# Redesigning a minibinder against ribosomal RNA small subunit methyltransferase A

The target is ribosomal RNA small subunit methyltransferase A from unclassified Candidatus Aminicenantes.

Target sequence: MIKTRRQILGQHFLHNRGILEKIVRAVDPGKNELVIEIGPGRGALTFSLAERAGRVVALERDGRLVPALRERAASNLEVIEADALRVSFQDIVDRHPGFEGRVKLAGNLPYSISSPLLFKVLERPELFSLCVFLLQKEFARRLCAQAGSKLFAPLSILVQNHFEARILFAVSPASFSPPPRVDSALVRLLKRKKPLAVPEDEAGYGLYLQAAFRQRRKTLWNNLAAAGFSRTSLQAAFLRLGLDSRLRAEALPAEGHARLFEVLSTTVPKRSNIP

Starting binder sequence: MSEAFAALRRYARAVRRFYRRGGSEEEVDRIAREIDRAAERFPEVAERLRGLKRLLRELYGREAGWSEFYQLFPDRF

A model of the two together, with the target as the first chain:
Amino acid sequence: MIKTRRQILGQHFLHNRGILEKIVRAVDPGKNELVIEIGPGRGALTFSLAERAGRVVALERDGRLVPALRERAASNLEVIEADALRVSFQDIVDRHPGFEGRVKLAGNLPYSISSPLLFKVLERPELFSLCVFLLQKEFARRLCAQAGSKLFAPLSILVQNHFEARILFAVSPASFSPPPRVDSALVRLLKRKKPLAVPEDEAGYGLYLQAAFRQRRKTLWNNLAAAGFSRTSLQAAFLRLGLDSRLRAEALPAEGHARLFEVLSTTVPKRSNIP
Amino acid sequence: MSEAFAALRRYARAVRRFYRRGGSEEEVDRIAREIDRAAERFPEVAERLRGLKRLLRELYGREAGWSEFYQLFPDRF
């Protein structure tokens, strides 16, 4: 009884054919491309993707949906019963040689996995030429937010360093069965030819961003001071970069965060080459 | 950079290196002990250091990927 209610709460099946056609067009699958679909559900997108793509791999967590999908699957569609957060996208791509550089990721993502999945994409962003996700509208707005917005967040920075992120259109609850409580939006993540400024120390940069955005009502300076950056280091870095001490983290563009992190992380050069 | 943040950064890098290259159970245990000592020395980052230790063990058990590092960022997405 309790498990049945949890299963029901996570599934909203998109049924609007006009919206479905717009999503397939946004993915723009080609015969030389692999599309990985997350959460095919009843296959509303799945079979249209398979008609156009060279190969489709669909990851469905709900084992009850898998047999019907497989029964309808053409030879170029593989349905895997799996939790998308636990698979290796690299392993999937490796099993389909010849599609390297031409892999697209698509899905109607439940709210509970949207953030973890985006971070999972960031494990190997080079795997994907394009991601197209149907997300809750507020999450989509945060993902696509620019500096100066209260929605601008570490996820915005980390994803946008690797992908051009754009909301293509909103989708009302009426397009789903059962209707969700909030609007959705279709987001396109287009892989950049060259990432934006990404510090060499990615793990340290992640920790910096966490500190910088810890309390949005506080200034960037105060957040970093609370994380343990000395007043002397902050003074030197802010002066060098021309930053106002009243600046909030969401007002600083991604390039500014990368430069500030690198300045704060500067190691004193060794004197080994001095006679 | 504070000594506490430097410790957190050091062990985040060590766990990421382990994720990329793998390693033995002995190396996992060594890094875990070093993290425990750092957590004792730097209470202000101890919870995050313990989070890194848990991630290291989950990576060793192949129960998680590097993306779980970003789950150390509650309320930041």

All structures and binding outcomes here are computational predictions, and none was measured.

## Trial 1

With tryptophan in place of Arg13 and glutamine in place of Arg76, the binder was far less likely to bind, by the model, and both changes were dropped. Arg13, in helix 1, had rested against the target's Asp201, while Arg76, in the tail, lay near the target's like-charged Arg214. No reliable pose emerged, but losing a positive charge beside an aspartate may have outweighed any relief of repulsion.

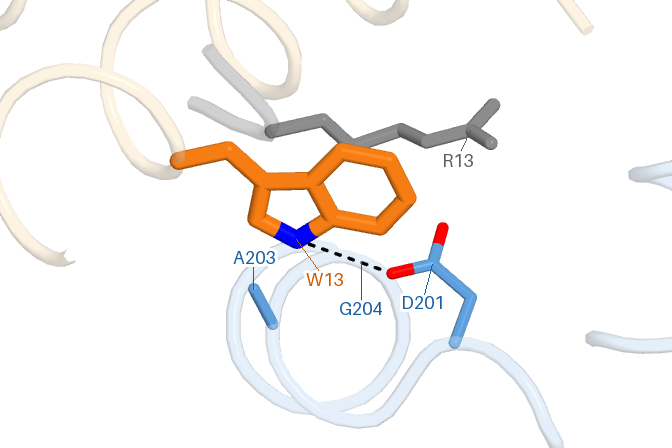
Tryptophan (orange) in place of Arg13 (gray), with the target's Asp201, Ala203 and Gly204 (blue). These views use one predicted model apiece and draw its polar contacts as dashes; only those that persist from model to model count as bonds in the text.

## Trial 2

Glutamate in place of Arg48 and leucine in place of Phe77 were predicted to destabilize the complex and were not kept. Arg48, in helix 3, had hydrogen-bonded to the target's Gln210, despite lying near its Arg214; glutamate only grazed Arg214. The C-terminal Phe77 had made a backbone hydrogen bond to the target's Arg142, whereas leucine packed against the target's Phe119, Pro154 and Gln210. The new packing apparently did not repay the lost hydrogen bonds.

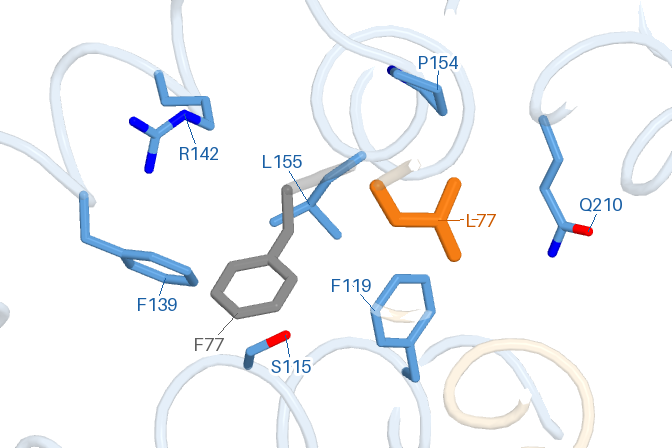
Leucine in place of Phe77, with target residues including Phe119, Arg142, Pro154 and Gln210.

## Trial 3

Leucine in place of Ser67 and isoleucine in place of Phe77 gave what was expected to be a much weaker binder, so the starting sequence remained the working design. Ser67, in helix 4, had fitted against the target's Phe119, Lys120 and Glu123, hydrogen-bonding to Glu123. Leucine is bulkier and lacks a hydroxyl, which may have mattered, but without a dependable pose its effect could not be separated from the tail change.

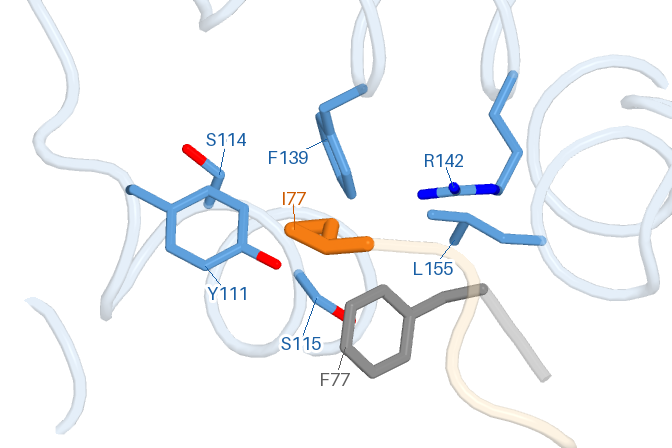
Isoleucine in place of Phe77, overlaid on the earlier pose near the target's Ser115, Phe139 and Arg142.

## Trial 4

Arginine in place of Gly61 and leucine in place of Pro74 were predicted to stabilize the complex, and this variant became the working design. Position 61, in helix 3, had no steady target contact before or after. Pro74, in helix 4, had none either, but leucine reached the target's Pro154, Leu209 and Gln210. Nearby, the binder's Gln71 gained packing against the target's Pro116 and Phe119, and its Phe73 gained a backbone hydrogen bond to Gln210.

Leucine offers more nonpolar surface than proline and suits a helix better. The contacts therefore pointed toward position 74, although neither change was tested alone.

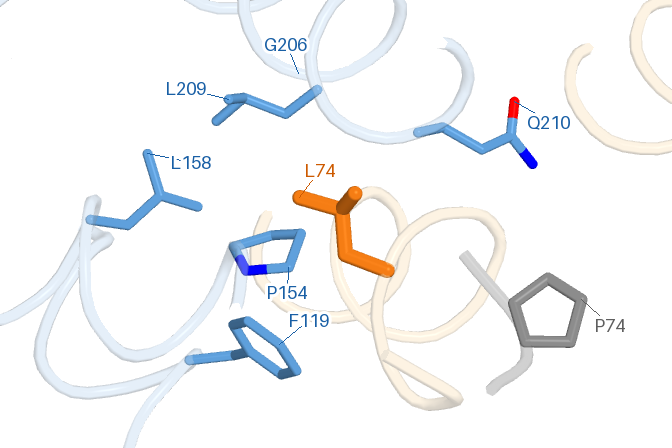
Leucine in place of Pro74, with the two binders overlaid beside the target's Phe119, Pro154, Leu209 and Gln210.

## Trial 5

Alanine in place of Arg9 and arginine in place of Tyr19 made binding much less likely, by the model, and were discarded. In helix 1, Arg9 had formed a salt bridge with the target's Asp201, and Tyr19 had only brushed the target's Glu123. The variant could not be placed with confidence. Alanine may have removed an interaction while offering little in return.

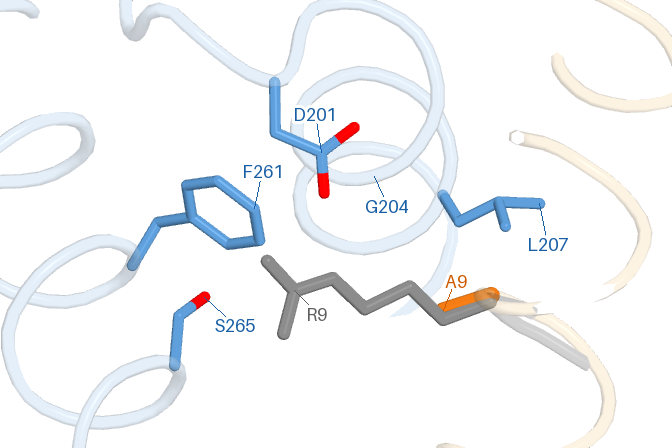
Alanine in place of Arg9, with the target's Asp201, Gly204 and Leu207.

## Trial 6

The binder carrying isoleucine in place of Arg9 and glutamine in place of Glu63 was expected to be far weaker and was set aside. Glu63, in the loop before helix 4, had made only glancing contact with the target's Arg86. No credible pose was found. Like alanine, isoleucine could supply neither a salt bridge nor a side-chain hydrogen bond at position 9, a possible shared cause.

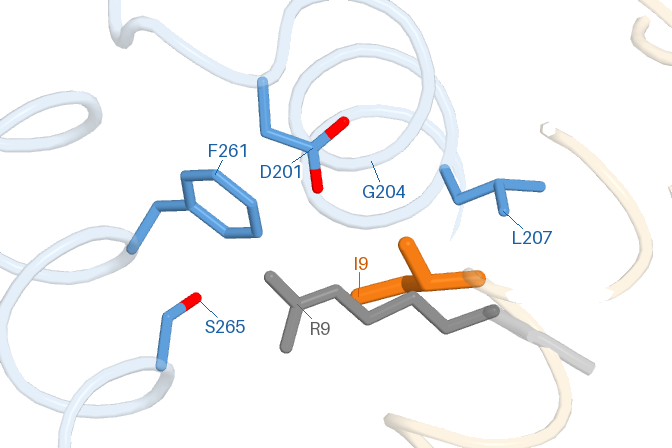
Isoleucine in place of Arg9, with the target's Asp201, Gly204 and Leu207.

## Trial 7

Tyrosine in place of both Phe5 and Arg9 was predicted to stabilize the complex greatly, and the pair entered the working design. In helix 1, Phe5 had packed against the target's Leu207 and Phe229; Tyr5 lay against the target's Ala227 and Gly228 instead. Tyr9 gave up the salt bridge to Asp201, but covered the target's Gly204 and Leu207 and hydrogen-bonded to the backbone of its Tyr208. Meanwhile, the binder's Arg13 took over the salt bridge.

Position 9 thus did not need a charge. Tyrosine plausibly suited it because a flat ring can lie close over glycine while the hydroxyl reaches a backbone partner. How much Tyr5 contributed remained unresolved.

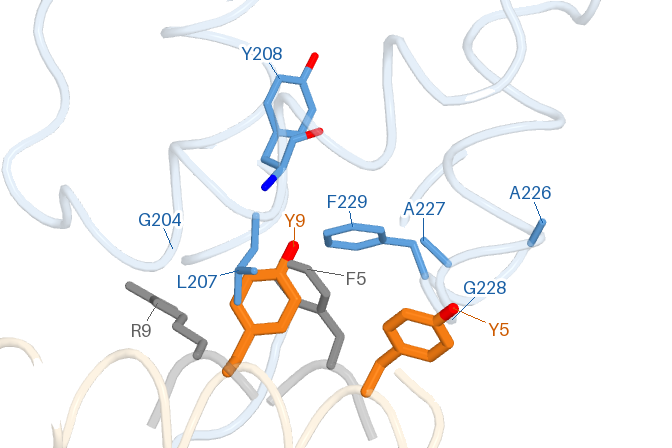
Tyrosines in place of Phe5 and Arg9, with the target's Gly204, Leu207, Tyr208, Ala227 and Gly228.

## Trial 8

Leucine in place of Ala12 and methionine in place of Phe77 were predicted to destabilize the complex severely, and neither was retained. Ala12, in helix 1, had touched the target's Leu207; leucine met the target's Ala203 instead. Phe77 by now packed against the target's Pro154, Gln210, Phe213 and Arg214, besides bonding to Arg142. Methionine exchanged these contacts for backbone hydrogen bonds to Gln210 and Arg214.

The binder shifted, gaining some contacts near its N-terminus but losing Tyr9's hydrogen bond and the salt bridge from its Arg16 to the target's Glu202. Extra bulk at position 12 may have displaced helix 1.

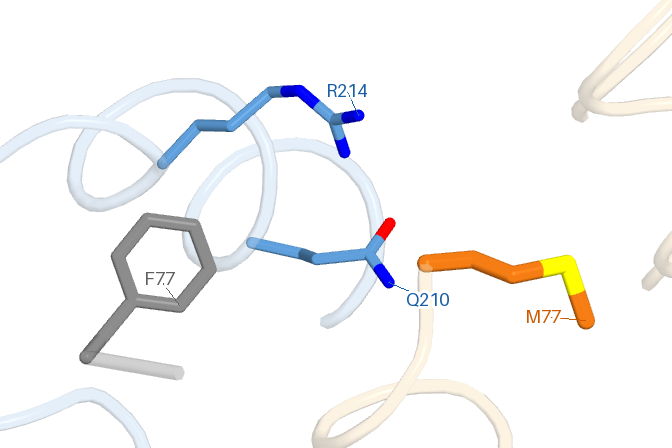
Methionine in place of Phe77, with the two binders overlaid beside the target's Gln210 and Arg214.

## Trial 9

With leucine in place of Phe73 and tryptophan in place of Phe77, a much weaker binder was expected, and the working design stood. Phe73, in helix 4, had packed against the target's Leu207 and Gln210. Shrinking that side chain while enlarging the terminal one may have spoiled the fit, though there was no trustworthy pose to show how.

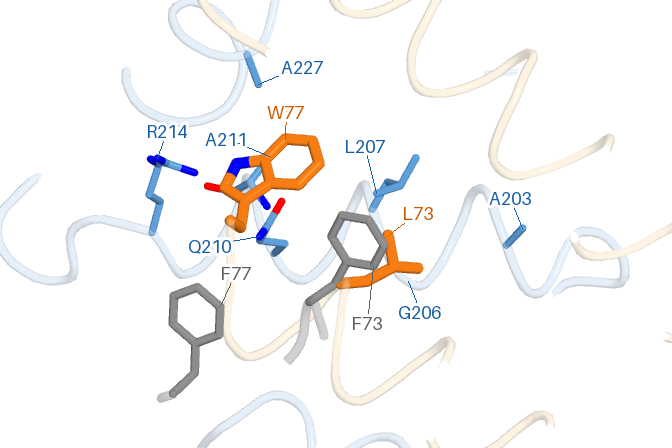
Leucine in place of Phe73 and tryptophan in place of Phe77, overlaid on the earlier pose near the target's Leu207, Gln210 and Arg214.

## Trial 10

Serine in place of Gly65 and glutamine in place of Phe77 left the binder far less likely to bind, by the model, and were rejected. Gly65, in the loop before helix 4, had scarcely met the target's Glu123, whereas serine hydrogen-bonded to it. Gln77 lost phenylalanine's packing and backbone bond, only skimming the target's Arg142, Ala153 and Arg216. Either change could have been responsible, since glycine permits loop conformations that serine adopts less readily.

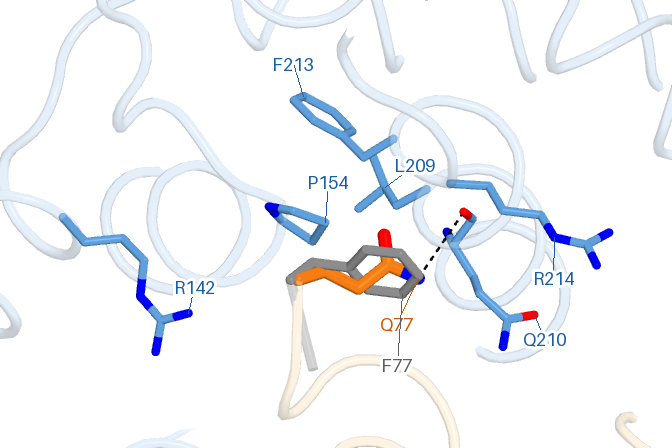
Glutamine in place of Phe77, with the target's Arg142, Pro154, Phe213 and Arg214.

## Trial 11

Arginine in place of Leu8 and methionine in place of Glu63 were predicted to destabilize the complex sharply and were abandoned. Leu8, in helix 1, had packed against the target's Leu207, while Glu63 was peripheral. No convincing pose resulted, but forcing a charge into a leucine-to-leucine contact seemed the likelier cause.

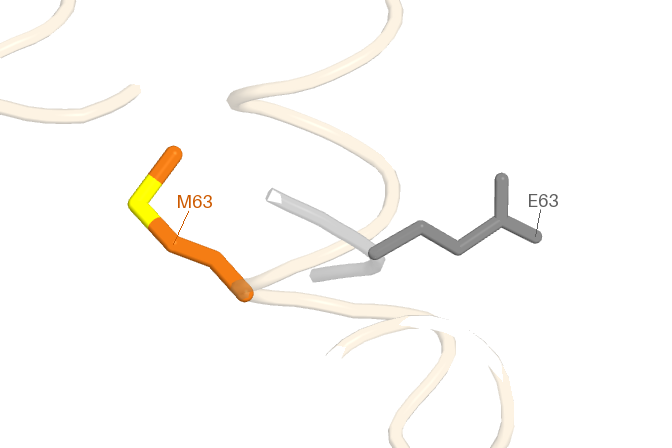
Methionine in place of Glu63, overlaid on the earlier pose, with no target residue close enough to draw.

## Trial 12

Histidine in place of Phe69 and methionine in place of Phe73 made for a much weaker expected binder and were not adopted. Both helix 4 rings had covered the target's Leu207, with Phe69 also touching its Ala203. The pose became uncertain. Polar histidine and flexible methionine may have covered this nonpolar patch less well.

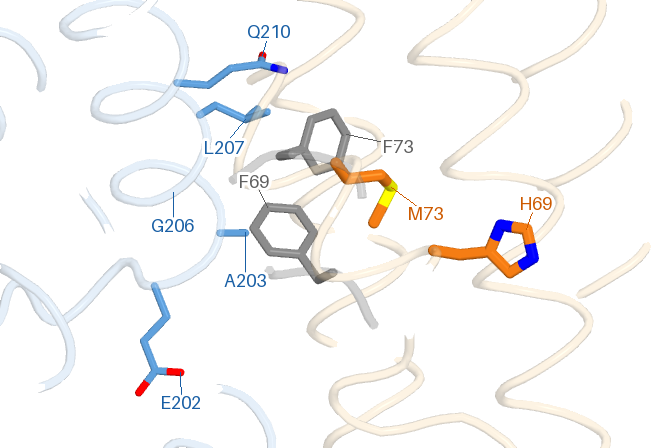
Histidine in place of Phe69 and methionine in place of Phe73, overlaid on the earlier pose near the target's Ala203, Leu207 and Gln210.

## Trial 13

Leucine in place of Ser67 and isoleucine in place of Phe77, now applied to the updated working design, again made binding far less likely, by the model, and were dropped. As in trial 3, no reliable pose formed. The contacts gained since then apparently could not offset disturbing both Ser67's fit against the target's Glu123 and the tail's packing.

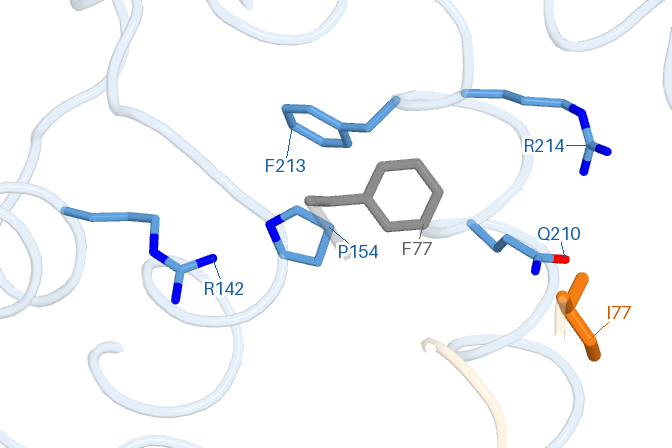
Isoleucine in place of Phe77, overlaid on the earlier pose near the target's Arg142, Pro154, Phe213 and Arg214.

## Trial 14

Arginine in place of Glu58 and glutamine in place of Phe77 left the predicted stability of the complex about the same, so the working design was retained. Glu58, in helix 3, had no steady target contact; arginine came near the target's like-charged Arg86. Gln77 only lightly touched the surface that phenylalanine had packed against.

The contacts did not explain this tolerance. It suggested that the terminal ring was not essential and that Ser65 may have been the problem in trial 10, unless Arg58 somehow compensated here.

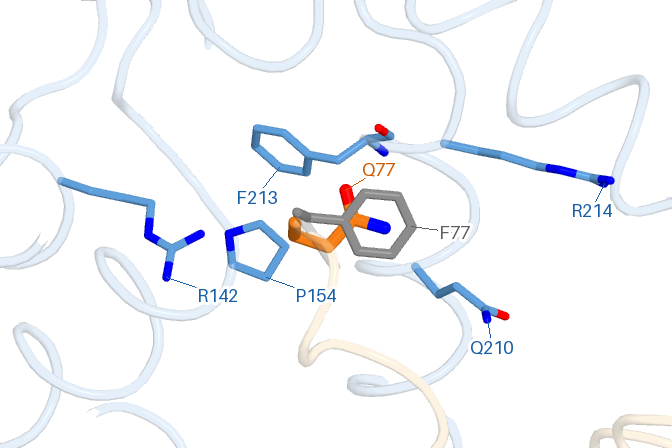
Glutamine in place of Phe77, with the target's Arg142, Pro154, Gln210, Phe213 and Arg214.

## Trial 15

Phenylalanine in place of Tyr9 and histidine in place of Gln71 were predicted to destabilize the complex markedly and were not carried forward. Phe9 still covered the target's Gly204 and Leu207 and also reached its Phe229 and Phe261, but lacked the hydrogen bond to Tyr208. His71, in helix 4, kept glutamine's packing against the target's Pro116 and Phe119.

The pose shifted, and the binder lost contacts from Leu74 to Phe119, Asp75 to Ser115 and Phe77 to Arg142. Tyr9's hydroxyl may have helped to position the binder, although His71 lay closer in sequence to these losses and could also have caused them.

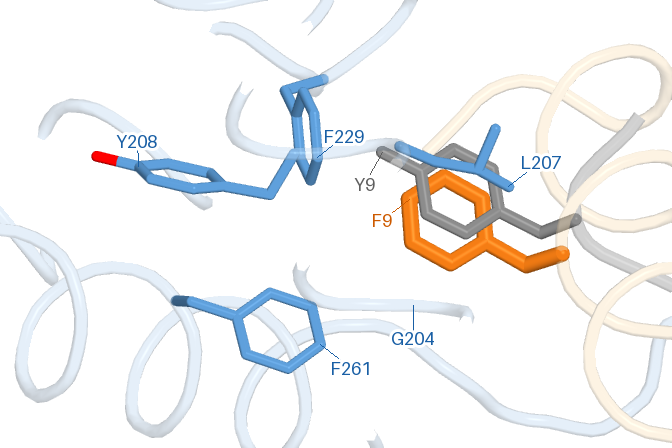
Phenylalanine in place of Tyr9, with the target's Gly204, Leu207, Tyr208, Phe229 and Phe261.

## Trial 16

With methionine in place of Tyr9 and valine in place of Phe69, the binder was expected to be far weaker, and both changes were discarded. No dependable pose was obtained. Two rings that had covered the target's Leu207 were gone, along with the hydroxyl that bonded to its Tyr208, so poorer packing and anchoring were plausible causes.

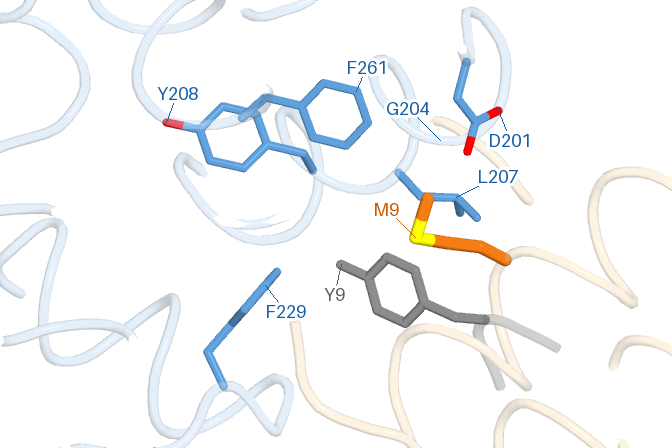
Methionine in place of Tyr9, with the target's Gly204, Leu207 and Tyr208.

## The final design and what the target favors

The best design came from trial 7. It carried Tyr5, Tyr9, Arg61 and Leu74, had a confidently modelled interface, and was expected to be a much stronger binder than the starting design.

Final binder sequence: MSEAYAALYRYARAVRRFYRRGGSEEEVDRIAREIDRAAERFPEVAERLRGLKRLLRELYRREAGWSEFYQLFLDRF

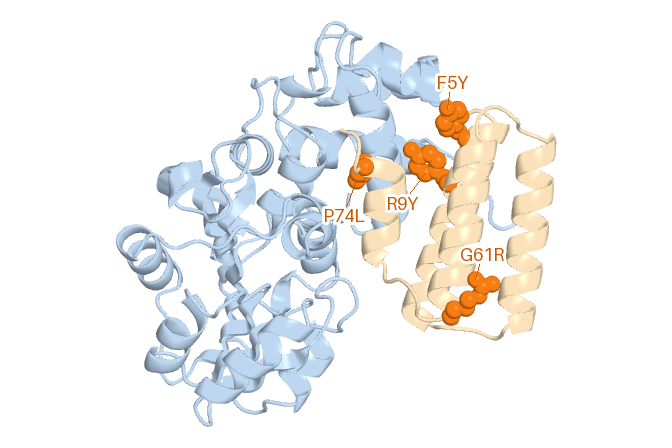
The final complex, with the target in pale blue, the binder in pale orange and the changed side chains as orange spheres.

Because changes came in pairs, preferences at single positions remained inferences. The predictions favored nonpolar cover over the target's Leu207, supplied by the binder's Leu8, small Ala12, and aromatic Tyr9, Phe69 and Phe73. At position 9 they favored a ring with a hydrogen-bonding tip, accompanied by Tyr5. Along helix 4, they favored small, polar Ser67 beside the target's Glu123 and nonpolar Leu74 against its Pro154 and Leu209. At the edges, the binder's Arg13 and Arg16 paired with the target's Asp201 and Glu202, and its Arg48 bonded to Gln210. No replacement for Phe77 came with a predicted gain, though glutamine was tolerated once.

The predictions argued against adding charge or removing rings around the target's Leu207, enlarging binder positions 12 or 67, replacing Gly65, and giving up hydrogen bonds merely to relieve like charges or add nonpolar contact.